Mutating a nanobody against an archaeal Rad51-like protein

A lysine stands among the leucines of a helical surface on our target, an archaeal DNA recombination and repair protein Rad51-like C-terminal domain-containing protein. Lysine offers a binder both a greasy stem and a positively charged tip. All structures and binding outcomes here are computed predictions, not laboratory measurements.

Target sequence: MIRLALDKNPEQYSDENLSSIMKIIELNTLNSIMFSDPFLKTIFLNKLILKTNTPIFYLDFDLLYSGYVTSNIISLRNGVTLYRPTKDDWIKTLKTILLKLSENKSMLIMDSLNGLFNLHNEKKDAGRLINSYIMLLSCVAKMSNSCIVLSSITRKKNDEGWALSITGRHVIESNK

Starting nanobody: EVQLVESGGGLVQAGGSLRLSCVASGITLEDNLMAWYRQPPGNERDWVATILPKLILYADSVKGRFTVSRDNAKNTLYLQMNSLEPEDTATYYCWDLDNLIWGQGTLVTVSS

Numbering is sequential along each chain, not by an antibody scheme. That lysine is the target's Lys95, and all three of the nanobody's binding loops, CDR1 to CDR3, reach it. Every mutation is in the nanobody, and each variant is built on and compared with the best design so far.

We begin with lysine 54 to arginine in CDR2 and leucine 97 to isoleucine in CDR3. Lys54 grazes target Leu99, while Leu97 rests against target Ile91 and Tyr133. My read on this pair is a large predicted loss in affinity. No reliable binding arrangement emerges, and neither mutation can be blamed alone, so we keep the starting design.

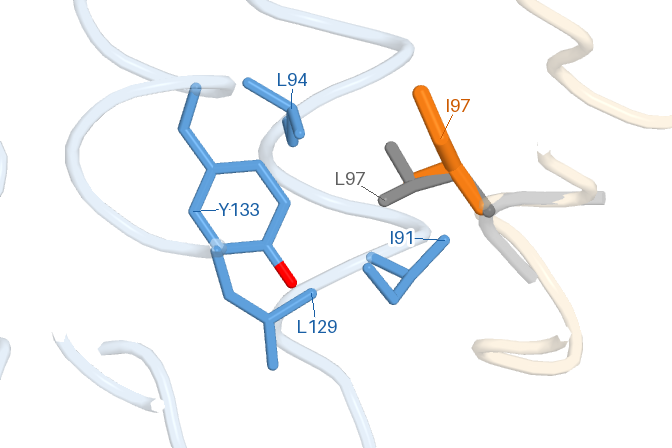
Leucine 97 to isoleucine near target Ile91 and Tyr133, with the old side chain gray, the new one orange and target residues blue. These views use one predicted model apiece and draw its polar contacts as dashes; the description keeps to bonds found in a majority of the models.

Next come leucine 33 to proline in CDR1 and aspartate 98 to alanine in CDR3. Leu33 touches target Lys95 and Leu136, and Asp98 forms a salt bridge, a pairing of opposite charges, with that lysine. The binder carrying both is predicted to fall far short of the starting design. Its placement is uncertain, but proline may distort the backbone, and alanine cannot supply the charge.

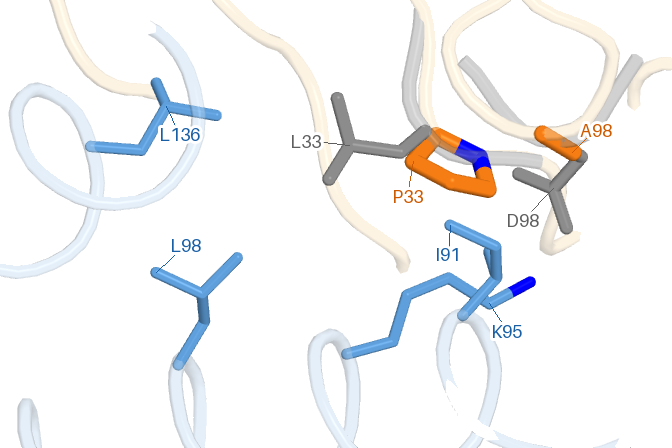
Leucine 33 to proline and aspartate 98 to alanine, overlaid on the earlier pose near target Lys95 and Leu136.

Leucine 55 to histidine changes a CDR2 residue lying against target Leu98. After this mutation, predicted affinity is much lower. No dependable complex is modelled, perhaps because a polar ring is a poor partner for the target's leucine.

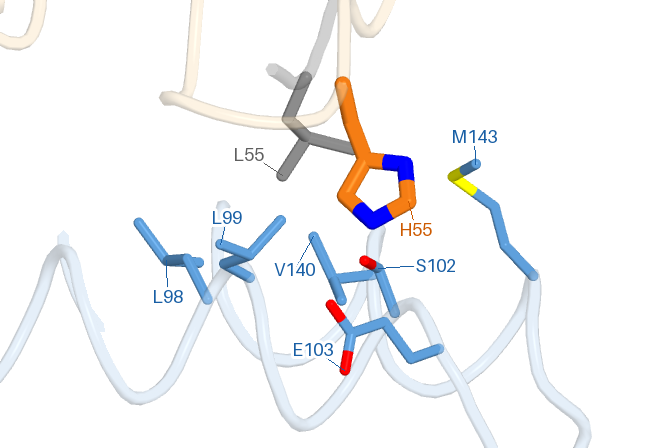
Leucine 55 to histidine, overlaid on the earlier pose near target Leu98, Leu99 and Val140.

Now aspartate 31 to tyrosine in CDR1 accompanies aspartate 98 to alanine. Both aspartates hold target Lys95, the first by a backbone hydrogen bond and the second by its salt bridge. The prediction here is a steep drop in affinity. The nanobody finds no clear position, plausibly because it has lost negative charge around the lysine.

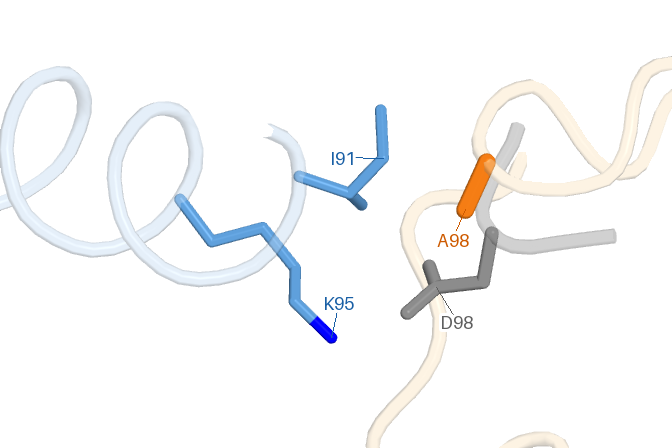
Aspartate 98 to alanine, overlaid on the earlier pose beside target Ile91 and Lys95.

Threonine 28 to isoleucine in CDR1 and isoleucine 56 to lysine in CDR2 alter residues with no lasting target contact. This variant outperforms the starting design in predicted binding, and both mutations are carried forward. Neither new side chain settles against the target, so the contacts do not explain the gain.

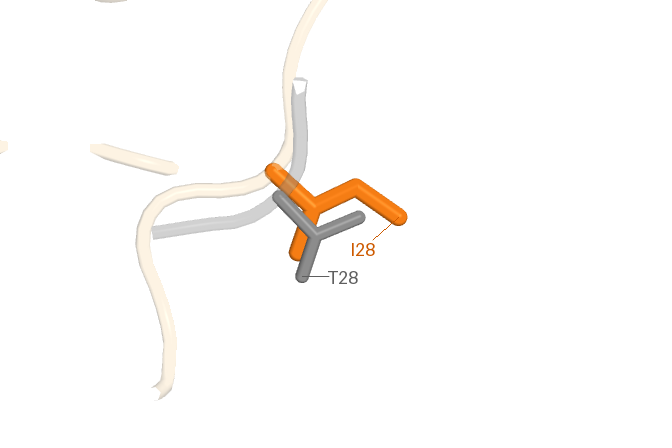
Threonine 28 to isoleucine, with no target residue near enough to draw.

Within CDR2, we try leucine 55 to aspartate and leucine 57 to isoleucine. Leu55 meets target Leu98, and Leu57 covers target Cys139 and Val140. With these changes, expected affinity is far lower, and the binding geometry is unresolved. Burying a charge against leucine is a likely cost, though the reshaped side chain at 57 may contribute.

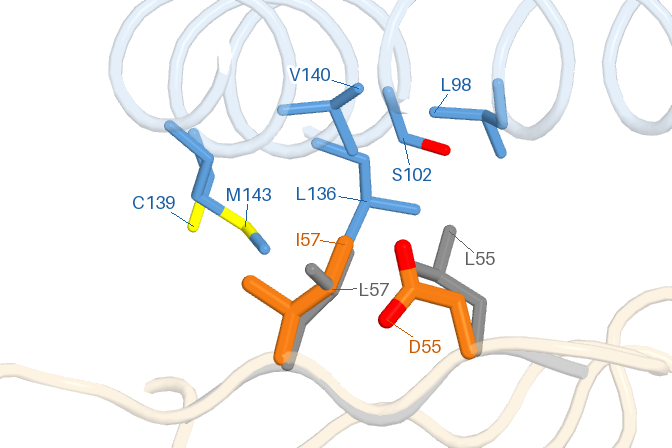
Leucine 55 to aspartate and leucine 57 to isoleucine, overlaid on the earlier pose near target Leu98, Cys139 and Val140.

In CDR1, take aspartate 31 to arginine and leucine 33 to arginine. Both original residues contact target Lys95, and the leucine also reaches target Leu136. I read this as a major loss in predicted affinity. No convincing complex forms, and repulsion between the arginines and the target's lysine is a reasonable guess at why.

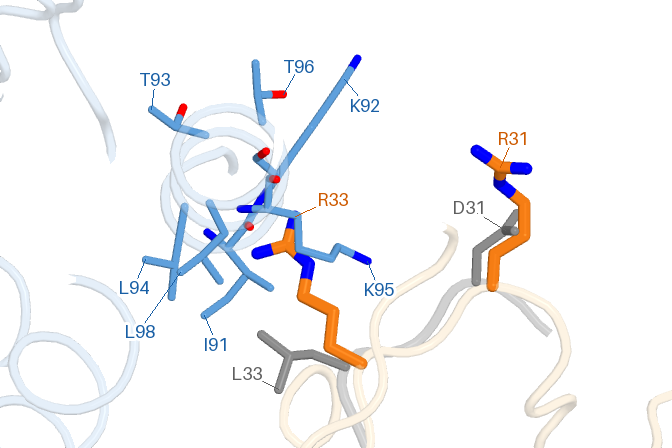
Aspartate 31 and leucine 33 each changed to arginine, overlaid on the earlier pose around target Lys95 and Leu98.

Aspartate 98 to isoleucine puts a hydrophobic side chain in place of target Lys95's salt-bridge partner. The resulting binder is modelled as much weaker than the best design so far, with no trustworthy placement. Because this mutation stands alone, it shows that the binder's Asp98 matters to the prediction, probably through its charge.

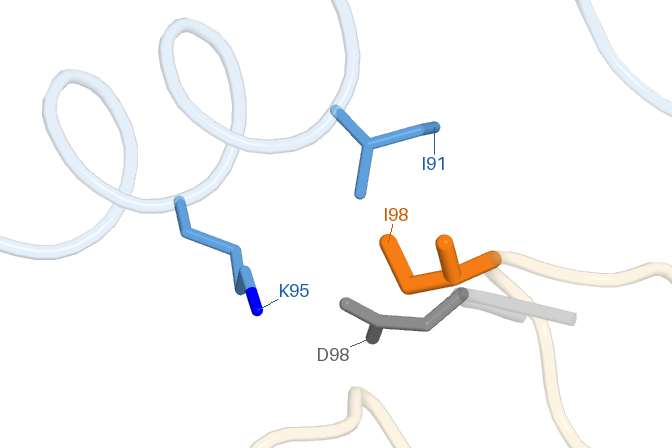
Aspartate 98 to isoleucine, overlaid on the earlier pose beside target Ile91 and Lys95.

Leucine 52 to serine changes a CDR2 residue nestled against target Lys95 and Leu98. After the swap, computed affinity is sharply lower. Serine makes no steady contact, the binder's Leu33 and Thr50 leave target Leu136, and its Trp95 leaves target Leu129. The nanobody's framework gains contacts, Tyr37 with target Ser132 and Met135 and Trp47 with target Met143, but these apparently cannot replace the leucine's packing.

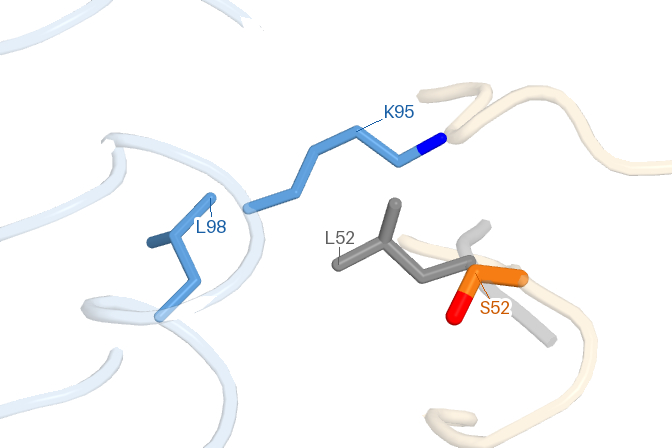
Leucine 52 to serine beside target Lys95 and Leu98.

Leucine 55 to proline returns to the CDR2 contact with target Leu98. My read is a large loss in expected affinity. The nanobody cannot be placed reliably; proline has less reach than leucine and may also bend the loop.

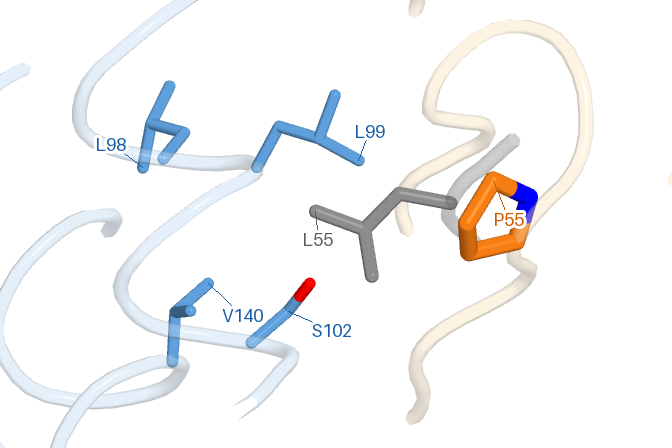
Leucine 55 to proline near target Leu98, Leu99, Ser102 and Val140.

Aspartate 31 to isoleucine now joins tryptophan 95 to isoleucine in CDR3. Asp31 has its backbone hydrogen bond to target Lys95, while the binder's Trp95 leans on target Leu129. This binder trails the best design so far by a wide margin in predicted binding. Its position is unclear, and losing either the broad ring or the acidic residue could be responsible.

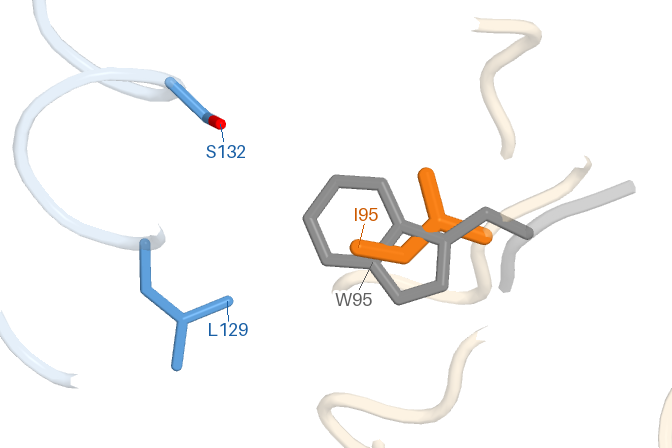
Tryptophan 95 to isoleucine beside target Leu129 and Ser132.

Consider leucine 33 to phenylalanine with tyrosine 58 to phenylalanine. Leu33 sits against target Lys95 and Leu136, whereas Tyr58 in CDR2 has no regular partner. After both changes, modelled affinity is much lower. Phe33 touches target Lys95, Leu98 and Leu99, Phe58 stays clear, and the nanobody shifts. Its Tyr37 reaches target Ser132 and Met135, but its Asp31 and Leu52 let go of target Lys95, and Leu52 also leaves target Leu98. The larger ring at 33 may be prying its neighbours away.

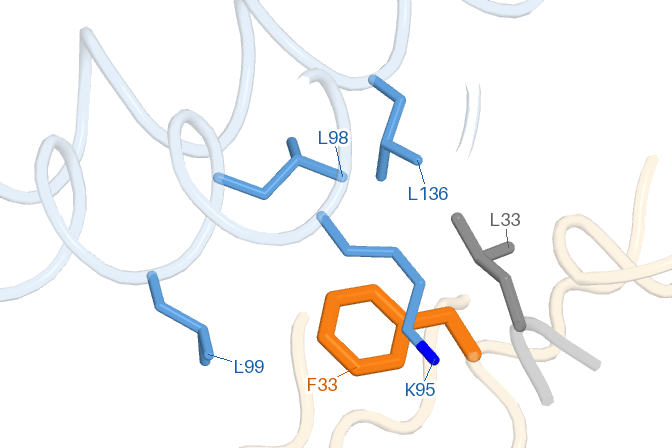
Leucine 33 to phenylalanine among target Lys95, Leu98, Leu99 and Leu136.

In CDR3, we pair leucine 97 to isoleucine with leucine 100 to aspartate. Leu97 contacts target Ile91 and Tyr133, and Leu100 lies against target Lys123 and Leu129. Here I read a predicted gain in affinity, and both mutations are kept. Asp100 forms a salt bridge with target Arg128, while Ile97 only brushes target Ile91, Tyr133 and Leu136. The binder's Asp98 now also touches target Ile91, and its Leu33 trades target Leu136 for Leu98. The new charge pair is an appealing explanation, especially as Ile97 appeared in an earlier loss, but no variant isolates it.

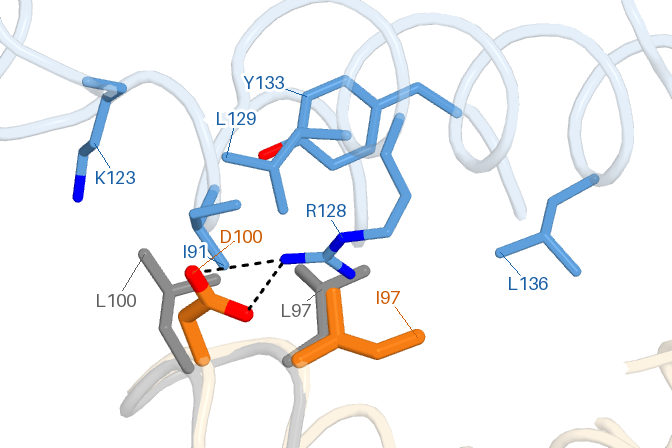
Leucine 97 to isoleucine and leucine 100 to aspartate near target Ile91, Arg128, Leu129 and Tyr133.

Threonine 50 to proline in CDR2 comes with aspartate 98 to alanine. Thr50 touches target Leu136, and Asp98 meets target Ile91 and Lys95. The binder carrying them is expected to bind far less well than the best design so far. No firm arrangement emerges, which fits a missing salt bridge, though proline could also strain the backbone.

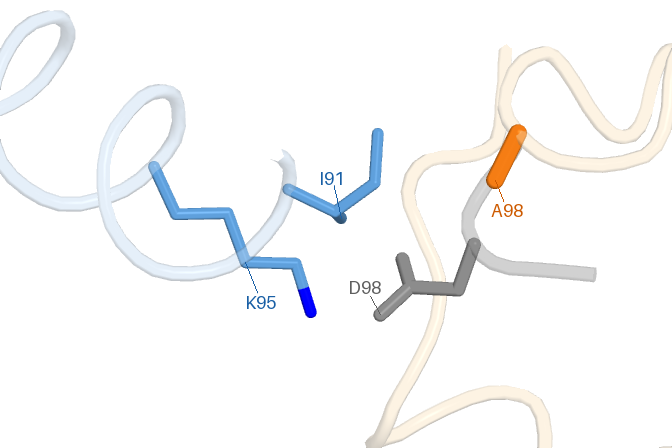
Aspartate 98 to alanine beside target Ile91 and Lys95.

Next are aspartate 31 to serine and leucine 55 to phenylalanine. Asp31 bonds to target Lys95, and Leu55 now contacts target Leu98 and Ser102. With this pair, predicted affinity is far lower. Yet Ser31 keeps the backbone hydrogen bond, and Phe55 rests on target Leu98 and Val140. The contacts alone do not explain the loss; lost charge or added bulk might.

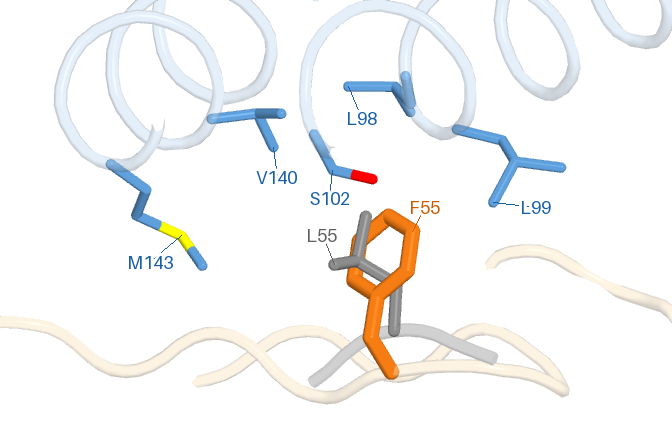
Leucine 55 to phenylalanine near target Leu98, Ser102 and Val140.

Proline 53 to lysine changes a CDR2 residue with no consistent target contact. My read is a gain in predicted affinity, so the lysine stays. It only skims target Leu99, but the binder's Leu52 now presses on that residue and its Leu55 reaches target Met143. Removing proline's constraint may let the loop seat its leucines better.

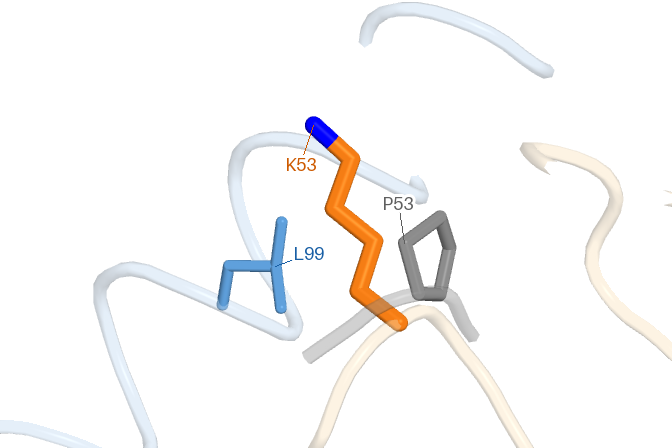
Proline 53 to lysine beside target Leu99.

Asparagine 32 to glycine in CDR1 is combined with leucine 52 to proline. Asn32 lightly touches target Lys95, while Leu52 fits against target Lys95, Leu98 and Leu99. This variant greatly underperforms the best design so far in computed binding. It has no well-defined placement, possibly because proline sacrifices the leucine's packing or glycine loosens CDR1.

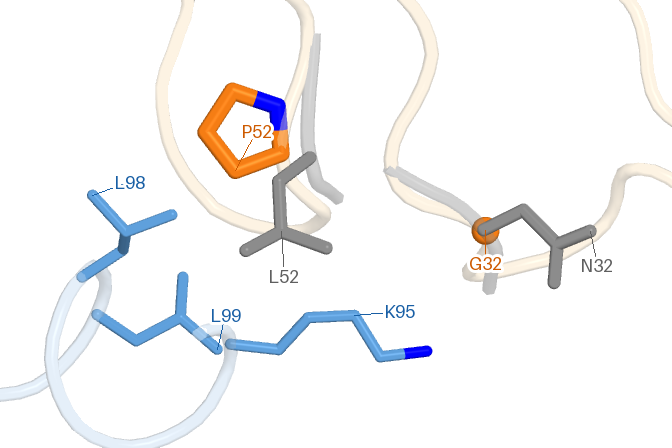
Asparagine 32 to glycine and leucine 52 to proline, overlaid on the earlier pose near target Lys95, Leu98 and Leu99.

The best design overall carries threonine 28 to isoleucine, proline 53 to lysine, isoleucine 56 to lysine, leucine 97 to isoleucine and leucine 100 to aspartate. It is predicted to bind far better than the start, with a confidently modelled interface.

Final nanobody: EVQLVESGGGLVQAGGSLRLSCVASGIILEDNLMAWYRQPPGNERDWVATILKKLKLYADSVKGRFTVSRDNAKNTLYLQMNSLEPEDTATYYCWDIDNDIWGQGTLVTVSS

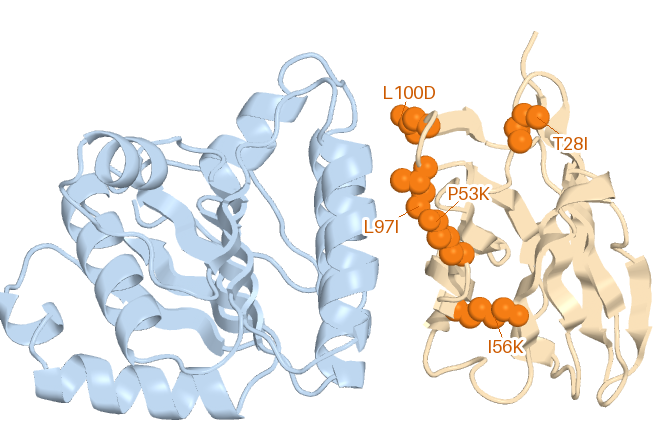
The final complex, with the target pale blue, the binder pale orange and side chains that differ from the start as orange spheres.

Against this target, the predictions favor a hydrophobic center flanked by acidic side chains. The binder's leucines at 33, 52 and 55 cover the helix around target Leu98. Its Trp47, Thr50 and Leu57 cover the stretch from target Met135 to Val140, and its Trp95 meets target Leu129 and Ser132. Around them, binder Asp98, Asp100 and framework Asp46 pair with target Lys95, Arg128 and Arg169 respectively, while binder Asp31 adds a backbone hydrogen bond to the lysine.

The predictions argue against removing the charge at binder position 98, shrinking Leu52 to a polar residue, or putting polar residues or proline at 55. Paired mutations also caution against aromatic rings at 33 and 55 and positive charges at 31 and 33. They favor keeping the central leucines and exploring the margins, where a loop may settle better or a side chain may find an opposite charge.